Biochemist: An isoleucine sits in a loop of our target, the protein with UniProt accession P40896, flanked by a glutamine and a lysine. What does the surface around it want from an 80-residue minibinder?

The target sequence is: MLMPKSVALLRIRYTLEAALARGFTTVRDCGGAEGFLKAEIRQGSLNGPRLITCGHAISQTGGHGDLRSGALPASAFDSCSCHFGQVGVVADGVPECYKAAREEFRRGADFIKIMGGGGVASPTDKISNKQFCDDEIKALVDVANSYHTYVTAHAYTAEAIQNCIKLGVKGIEHGNLLDERTAELMAELGCYLTPTLVTYKVMGSDQFSAFLGPENSRKNTEVLYKGIDAMKIAQKKKVKICFGSDLLGPLYGYQTQEFRIRGKVQTTQEILLSATVTPAEMNGLGDKLGQIKPGFIADLLMMKSNPLDDITILDEPESNILFVMKEGRIY

The starting binder is: GSKVRITIYILSPEARELAEKLKEALKELAKELGAKLEVEIRVENGIIKLEVKIDSPEAEKLAEEILKLLFELIKELMEE

Co-folded model of the target and the binder:
């Protein structure tokens, strides 16, 4: 059920403030957070992390970002609602892809998000689907390149990932079914992977598994078991790995559990770099964010304990974070 | 509570340079507060380990104030 836009906006405020309190001083949103939110945070009207936004995720008709029921007419909705508002838009064909990407940049997007493969929670696609024709992906990449930024793609399977990155997509979200050949290609091309294991763990739990329908539950189970192995492969092949959680709606509070899950497959230093240096570099901010050194923006956490000794303290932020600083201000 | 020990870890690729600046600033802070502070700084593999020992009847309260001042000091060093 869609919530009223005014209620969704109030929940966005709470979500942003909570994320900052949990230590996330910068957040990259892959659908739903629009450019006006960045301005409100910058002005101080909202307390929240620095936002890096794509606006809406761009999907083909019937793709992962197209959440319309197959029983509805094509004109019923172009996207769905979430904490951050409308998540996606639909574009088919090269001219529509040009227009959709340019519209997101006009509205303040920092990068383009596309649905390059099928998803778990969408009603009309399969995880095995490749989405978009090659010329459509190339069109989206061309627009992002003209704005001196990048395209990142939702993709699970090795085939979908390889197709996207060969056409110039720089980032892959999730990638749970990544194989060794694909990881080698990502490393060769300098691509970034953002695994999001916590969302599959949470959605598969007893508390939330009924939220998915039977088909979506099967899709979720498949990607949960494979995602840890894919991260091991990516780490072994030296793929650039960023930190992400991909939590929807009321699940956003579980985002710090990603630190705990990653502790099973990455060193504590690798996890910290994935949440600081690597994503700053991906977003062209590697000389301003992600490190404590002169000339960098003062985004800092003061912790009670050393996360290099025990990464799980980051999954307990209320007990372990003493102070959060963003842009020199303590929150 | 008349003695408090604070251990701070800072992950920084410029660890040695930052550690030297922190040491100098902490010496000045100790003079301003008139408190007995013992400071030890180690730098290994891009990690600053800073230990501050406070010997004062109000050590716990002073520890919180020192942590806030250290946080602001790190901010100032980053902002030049």
């Amino acid at each position: 059920m869609l919530m009223p836009k005014s209620v969704a906006l109030l929940r966005i405020r709470y979500t942003l403030e909570a994320a900052l309190a949990r230590g996330f001083t910068t957040v990259r949103d892959c659908g739903g957070a629009e450019g006006f939110l960045k301005a409100e945070i910058r002005q101080g009207s909202l307390n929240g992390p620095r936002l890096i936004t794509c606006g809406h995720a761009i999907s083909q008709t019937g793709g992962h970002g197209d959440l319309r029921s197959g029983a509805l007419p094509a004109s019923a909705f172009d996207s769905c609602s979430c904490h951050f508002g409308q998540v996606g838009v639909v574009a088919d064909g090269v001219p529509e892809c040009y227009k959709a990407a340019r519209e997101e940049f006009r509205r303040g997007a920092d990068f383009i998000k596309i649905m390059g493969g099928g998803g778990v929670a969408s009603p009309t696609d399969k995880i095995s689907n490749k989405q978009f024709c090659d010329d459509e992906i190339k069109a989206l990449v061309d627009v992002a390149n003209s704005y001196h930024t990048y395209v990142t793609a939702h993709a699970y399977t090795a085939e979908a990932i390889q197709n996207c990155i060969k056409l110039g997509v720089k980032g892959i979200e999730h990638g749970n079914l990544l194989d060794e050949r694909t990881a080698e290609l990502m490393a060769e091309l300098g691509c970034y992977l953002t695994p999001t294991l916590v969302t599959y763990k949470v959605m598969g739990s007893d508390q939330f598994s009924a939220f998915l329908g039977p088909e979506n539950s099967r899709k979720n189970t498949e990607v949960l078991y494979k995602g840890i192995d894919a991260m091991k492969i990516a780490q072994k092949k030296k793929v650039k790995i960023c930190f992400g959680s991909d939590l929807l709606g009321p699940l956003y509070g579980y985002q710090t559990q990603e630190f705990r899950i990653r502790g099973k497959v990455q060193t504590t230093q690798e996890i910290l770099l994935s949440a600081t240096v690597t994503p700053a570099e991906m977003n062209g901010l590697g000389d301003k964010l992600g490190q404590i050194k002169p000339g960098f923006i003062a985004d800092l956490l003061m912790m009670k304990s050393n996360p290099l000794d025990d990464i799980t303290i980051l999954d307990e932020p209320e007990s372990n974070i003493l102070f959060v600083m963003k842009e020199g201000r303590i929150y | 509570g008349s003695k408090v020990r604070i251990t701070i870890y800072i992950l920084s690729p410029e660890a040695r340079e930052l550690a030297e600046k922190l040491k100098e600033a902490l010496k000045e802070l100790a003079k301003e507060l008139g408190a007995k502070l013992e400071v030890e700084i180690r730098v290994e593999n891009g990690i600053i380990k800073l230990e501050v020992k406070i010997d004062s009847p109000e050590a716990e309260k002073l520890a919180e104030e020192i942590l806030k001042l250290l946080f602001e000091l790190i901010k100032e060093l980053m902002e030049e």

Structural biologist: Every structure and outcome I describe is computed, and none is measured. Residues numbered up to 80 here are the binder's, and higher numbers are the target's.

Biochemist: In the first round, which way, if any, do L11->F and K75->Y move binding?

Structural biologist: Neither way; the prediction stays equally poor. The replacements put aromatic rings in a binder loop and in its second helix, but neither version settles convincingly on the target, so there are no contacts to compare. The starting sequence remains our working design.

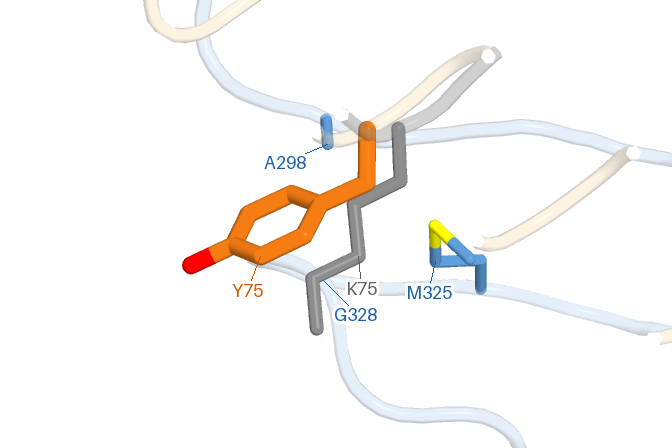
K75->Y is shown with target A298, M325 and G328, with the old side chain gray, the new one orange and the target's residues blue. Dashes in these pictures mark polar contacts in a single prediction; the text counts only contacts that most of the models share.

Biochemist: Is A15->S a gain or a loss?

Structural biologist: A predicted gain, and it enters the working design. The binder now has a credible placement, although S15 makes no consistent contact with the target. Its hydroxyl might help shape the binder loop it sits in, but the contacts don't explain the improvement.

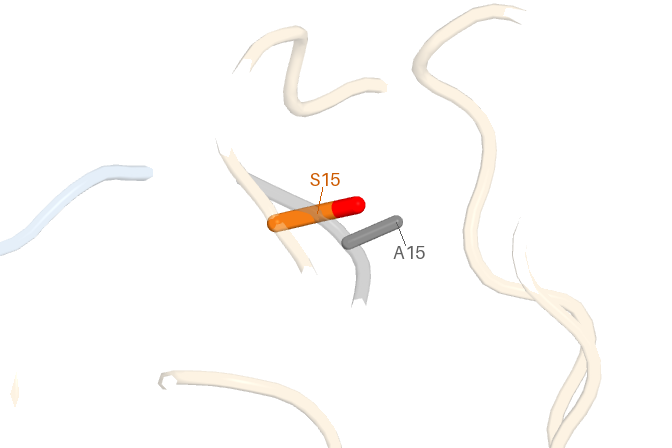
A15->S is shown with no target residue near enough to draw.

Biochemist: Summarise what S12->P with K75->Y does to binding.

Structural biologist: Predicted binding is reduced. In the working design, loop residue S12 hydrogen-bonds to the backbone of target I292, the isoleucine you mention. K75 lies against target A298, M325 and G328 and hydrogen-bonds to the G328 backbone. With both replaced, the binder has no reliable placement, and I can't divide the blame from this pair.

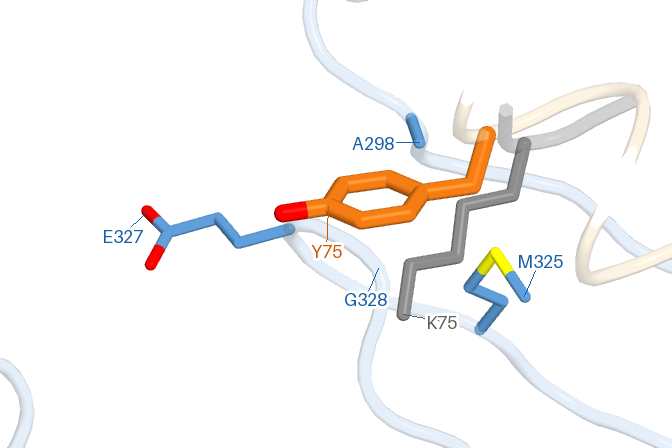
K75->Y is shown with target A298, M325, E327 and G328.

Biochemist: With S15 present, is it true that L11->F and K75->Y leave binding unaffected?

Structural biologist: No, it is expected to drop slightly. L11 only grazes target I292, whereas K75 has both packing and a hydrogen bond to lose. The variant's position is too uncertain to say what either ring touches, and the working design stays.

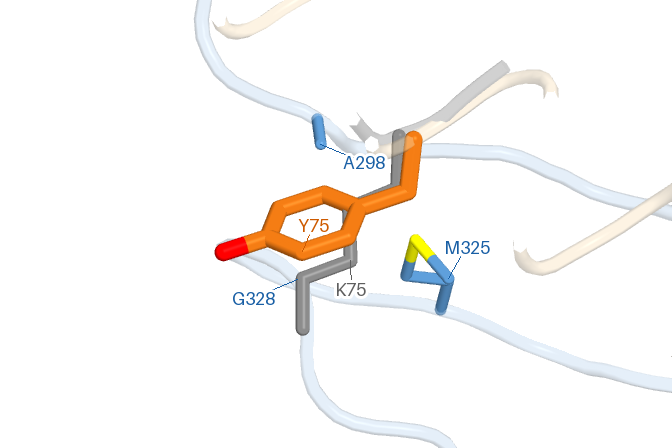
K75->Y appears beside target A298, M325 and G328.

Biochemist: In what direction do S12->P, P13->G and K75->Y take binding?

Structural biologist: Probably downward, in the prediction. Besides altering the hydrogen-bonding residues at 12 and 75, this removes the P13 ring that rests on target Q291. No dependable arrangement emerges, and none of the three is kept.

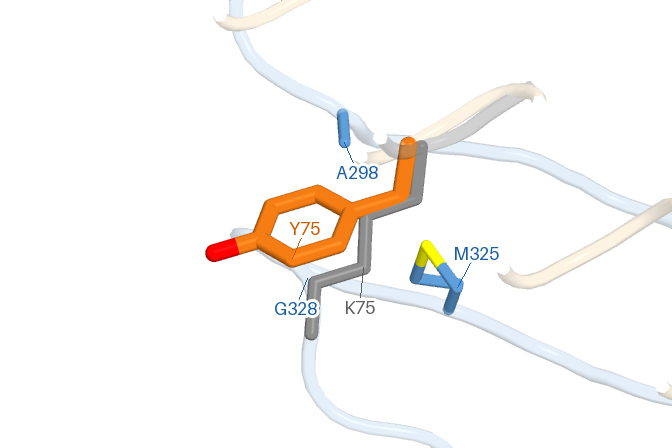
The close-up shows K75->Y near target A298, M325 and G328.

Biochemist: Do S15->A, K21->Y and K75->M amount to a gain or a loss?

Structural biologist: A computed loss. Neither S15 nor K21, in the first helix, holds a steady target contact, but S15->A undoes the earlier improvement. Methionine keeps a long, flexible chain at 75 while lacking lysine's hydrogen-bond donor. Either change could explain why the placement becomes uncertain again.

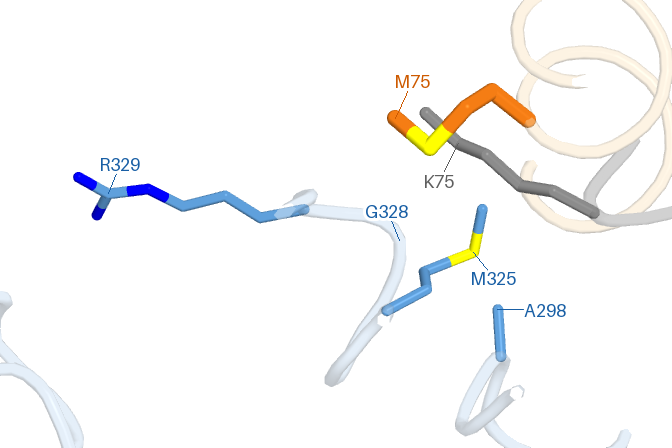
K75->M is shown with target A298, M325, G328 and R329.

Biochemist: What is the consequence of K75->Y alone?

Structural biologist: Reduced binding is predicted, and the binder again loses its defined position. This round isolates the replacement. My inference is that lysine suits the spot because its hydrocarbon stretch lies along target A298 and M325 while its amine reaches the G328 backbone, a geometry a rigid ring would struggle to copy. K75 stays.

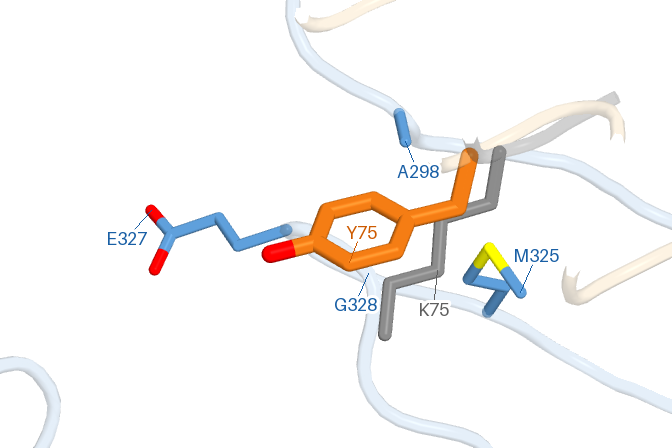
K75->Y appears among target A298, M325, E327 and G328.

Biochemist: Would L11->F, E28->R, K36->E and I41->V leave binding unchanged?

Structural biologist: No, modelled binding rises, and all four are carried forward. Where L11 only brushes I292, F11 nestles against target L272, L273 and L308, a leucine patch well suited to a large nonpolar ring. The other three positions have no lasting target contact before or after, so F11 is the likeliest contributor, though it isn't isolated.

Elsewhere, binder E14 and E17 reach target Q291 and P294, and N45 gains a backbone hydrogen bond to Q269. Binder L67 and F71 lose their contacts with M302 and L301, respectively.

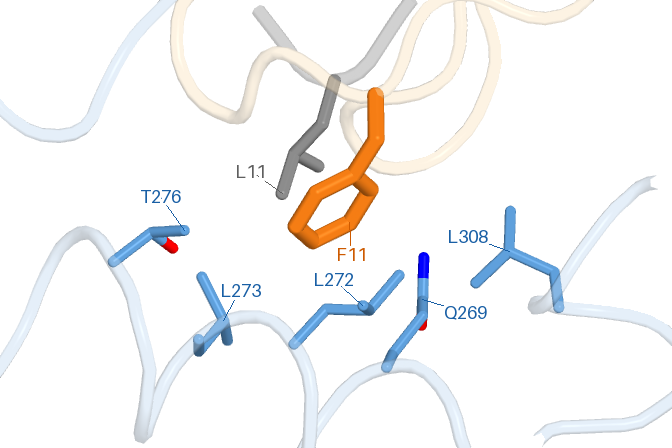
L11->F is shown with target Q269, L272, L273, T276 and L308.

Biochemist: Which way does E17->M move binding?

Structural biologist: The prediction is probably downward. E17, in the first helix, rests against target P294, and methionine doesn't maintain that contact. The second helix gains packing on target L301, M302 and F323, but binder I10 loses I292 and F11 loses L273 and L308. That looks like a poor trade between two parts of the interface, and E17 remains.

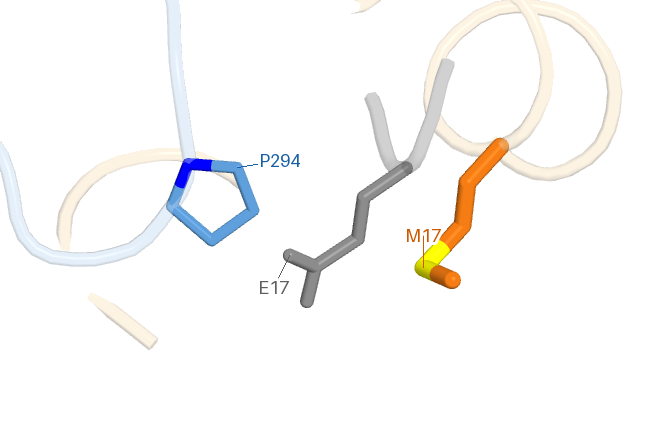
E17->M is shown with target P294.

Biochemist: On this working design, is S12->P with K75->Y a gain or a loss?

Structural biologist: A predicted loss. Y75 still lies against target A298, M325 and G328, but the hydrogen bond to G328 is gone. P12 gives up serine's bond to I292 and only skims that region. Binder E14 also loses its salt bridge with target K293. Added packing from L67 and K68 apparently doesn't compensate, so the pair is dropped.

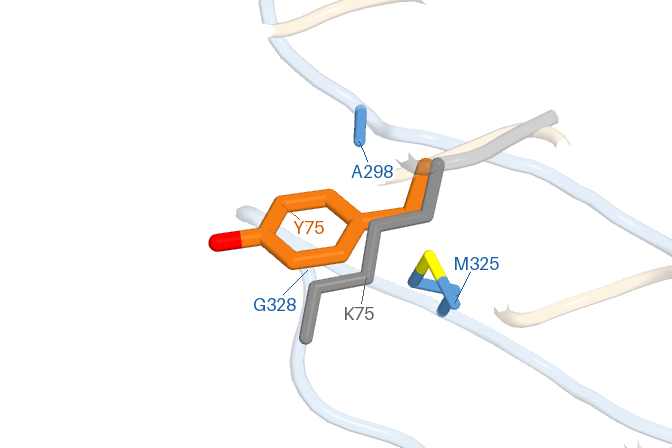
K75->Y is drawn alongside target A298, M325 and G328.

Biochemist: Summarise the effect of S12->P, S15->D and A63->R.

Structural biologist: Computed binding is enhanced, and this becomes the working design. P12 now sits against target L273 and V277, and a backbone-to-backbone hydrogen bond links it with I292. Unlike serine, D15 reaches target K293, where its negative charge may be welcome. Position 63, in the second helix, stays out of contact. Binder L67, K68 and F71 pick up target M302, F323 and L301, while E14 loses its salt bridge.

Every earlier variant with P12 also carries Y75, so proline may have been in bad company, but no single replacement can claim this gain.

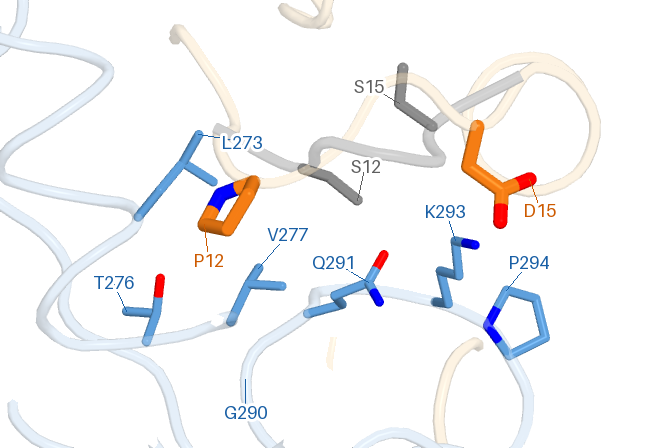
S12->P and S15->D are shown with target residues including L273, V277, Q291 and K293.

Biochemist: Is it true that P13->H makes no difference to binding?

Structural biologist: No, it is predicted to slip slightly. P13 touches target Q291 and K293, whereas histidine touches I292 and K293 and hydrogen-bonds to the I292 backbone. Its neighbours lose contacts, however: F11 with L308, P12 with L273 and D15 with K293. The new bond seems not to repay that disturbance to the loop, so histidine isn't kept.

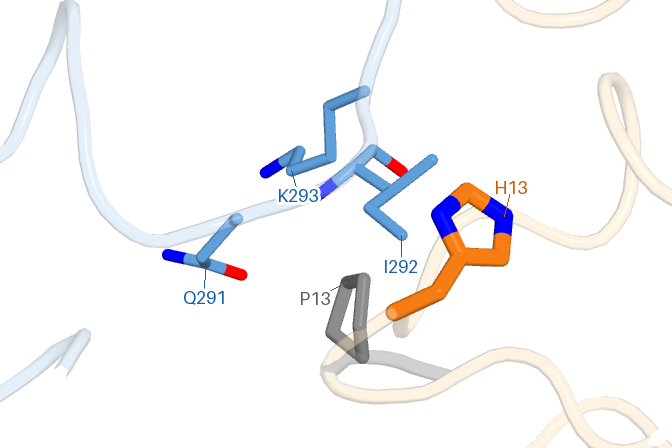
P13->H is shown with target Q291, I292 and K293.

Biochemist: Where do K21->R, A30->K and K75->Y send binding?

Structural biologist: Downward, as modelled, so the working design stands. R21 gains a contact with target P294, while position 30, also in the first helix, stays clear. Y75 keeps lysine's packing partners but again lacks the G328 hydrogen bond. Binder Y9 also loses N306, and P12 shifts from L273 and V277 toward Q291 and I292. Tyrosine is my main suspect, given its result alone.

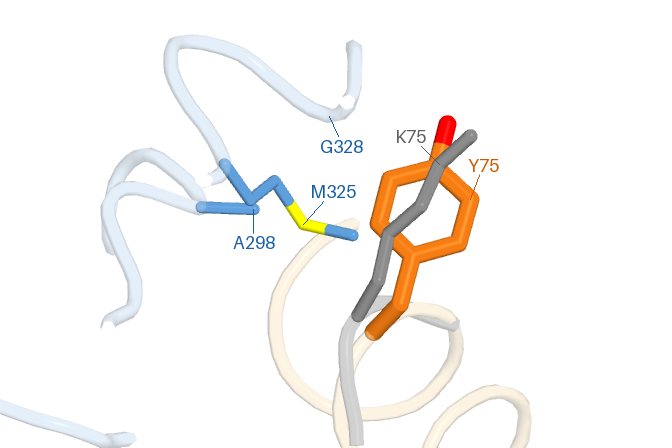
The view shows K75->Y with target A298, M325 and G328.

Biochemist: Is P13->G with E14->V a gain or a loss?

Structural biologist: Seemingly a wash in predicted binding, and neither is adopted. G13 gives up proline's packing and only grazes target L272 and I292. V14 brushes I292, where glutamate has no stable contact. The whole binder shifts, so I8 meets target M302 and Y9 pairs backbones with M303, while I10 loses I292 and F11 loses Q269 and L273. Those changes may roughly cancel.

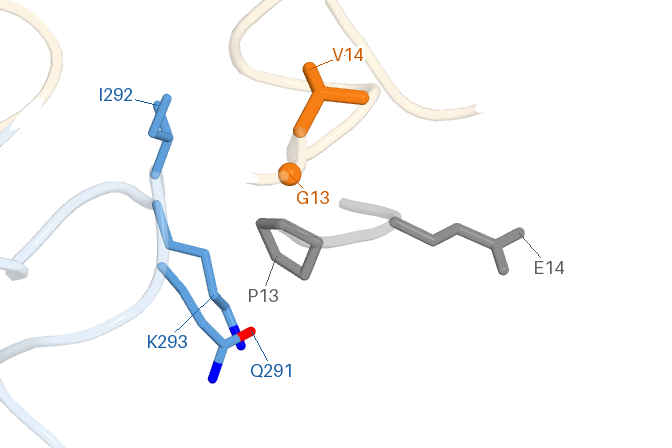
P13->G and E14->V are shown with target Q291, I292 and K293.

Biochemist: Sum up P13->G, R28->E and K68->M.

Structural biologist: Enhanced binding is predicted, and all three are kept. In the second helix, K68 touches target F323 and I330, while M68 touches only F323. An uncharged, sulfur-containing chain may nevertheless suit that aromatic ring better. G13 trades proline's packing for a light touch on I292, and position 28 returns to glutamate, still without a steady contact. Binder D15 gains P294 and E79 gains A298, while L18 loses I292 and F71 loses L301. These mixed contacts don't reveal which replacement helps.

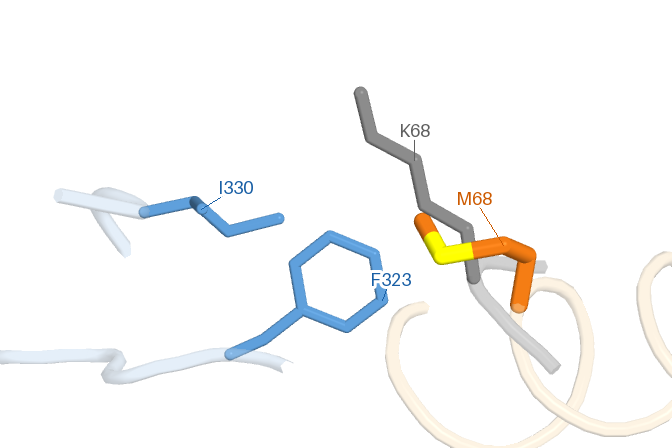
K68->M is shown with target F323 and I330.

Biochemist: Which design comes out best overall?

Structural biologist: That one. It is predicted to bind far better than the start, with moderate confidence in its interface. Its net replacements are L11->F, S12->P, P13->G, A15->D, K36->E, I41->V, A63->R and K68->M.

Its sequence is: GSKVRITIYIFPGEDRELAEKLKEALKELAKELGAELEVEVRVENGIIKLEVKIDSPEAEKLREEILMLLFELIKELMEE

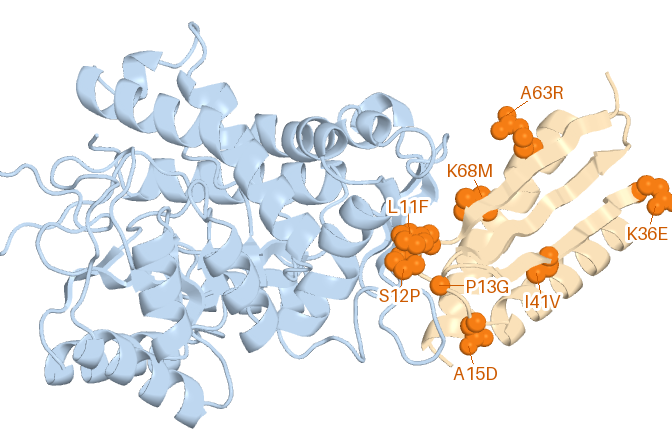
The whole final complex shows the target in pale blue and the binder in pale orange, with side chains that differ from the start as orange spheres.

Biochemist: So what does this target want from a binder?

Structural biologist: The predictions favor two largely nonpolar contact areas, each secured by hydrogen bonds to the target's backbone. In the binder loop, they favor an aromatic F11 against target L272, L273 and L308, and a compact P12 against L273, T276 and V277, with a backbone link to I292. Binder Y9, I10 and I47 support that area, and a small polar residue suits position 15.

Along the second helix, they favor hydrophobic L67, M68, F71 and I74 over the target strands bearing L300, M302, F323 and M325. Binder M78 reaches I292 and F296 and bonds backbone to backbone with G295. Position 75 does best as lysine, which both packs and hydrogen-bonds to G328.

They argue against tyrosine at 75 and, more tentatively, methionine at 17 and histidine at 13. New contacts seem a poor bargain when they cost the G328 hydrogen bond or pull F11 off its leucine patch.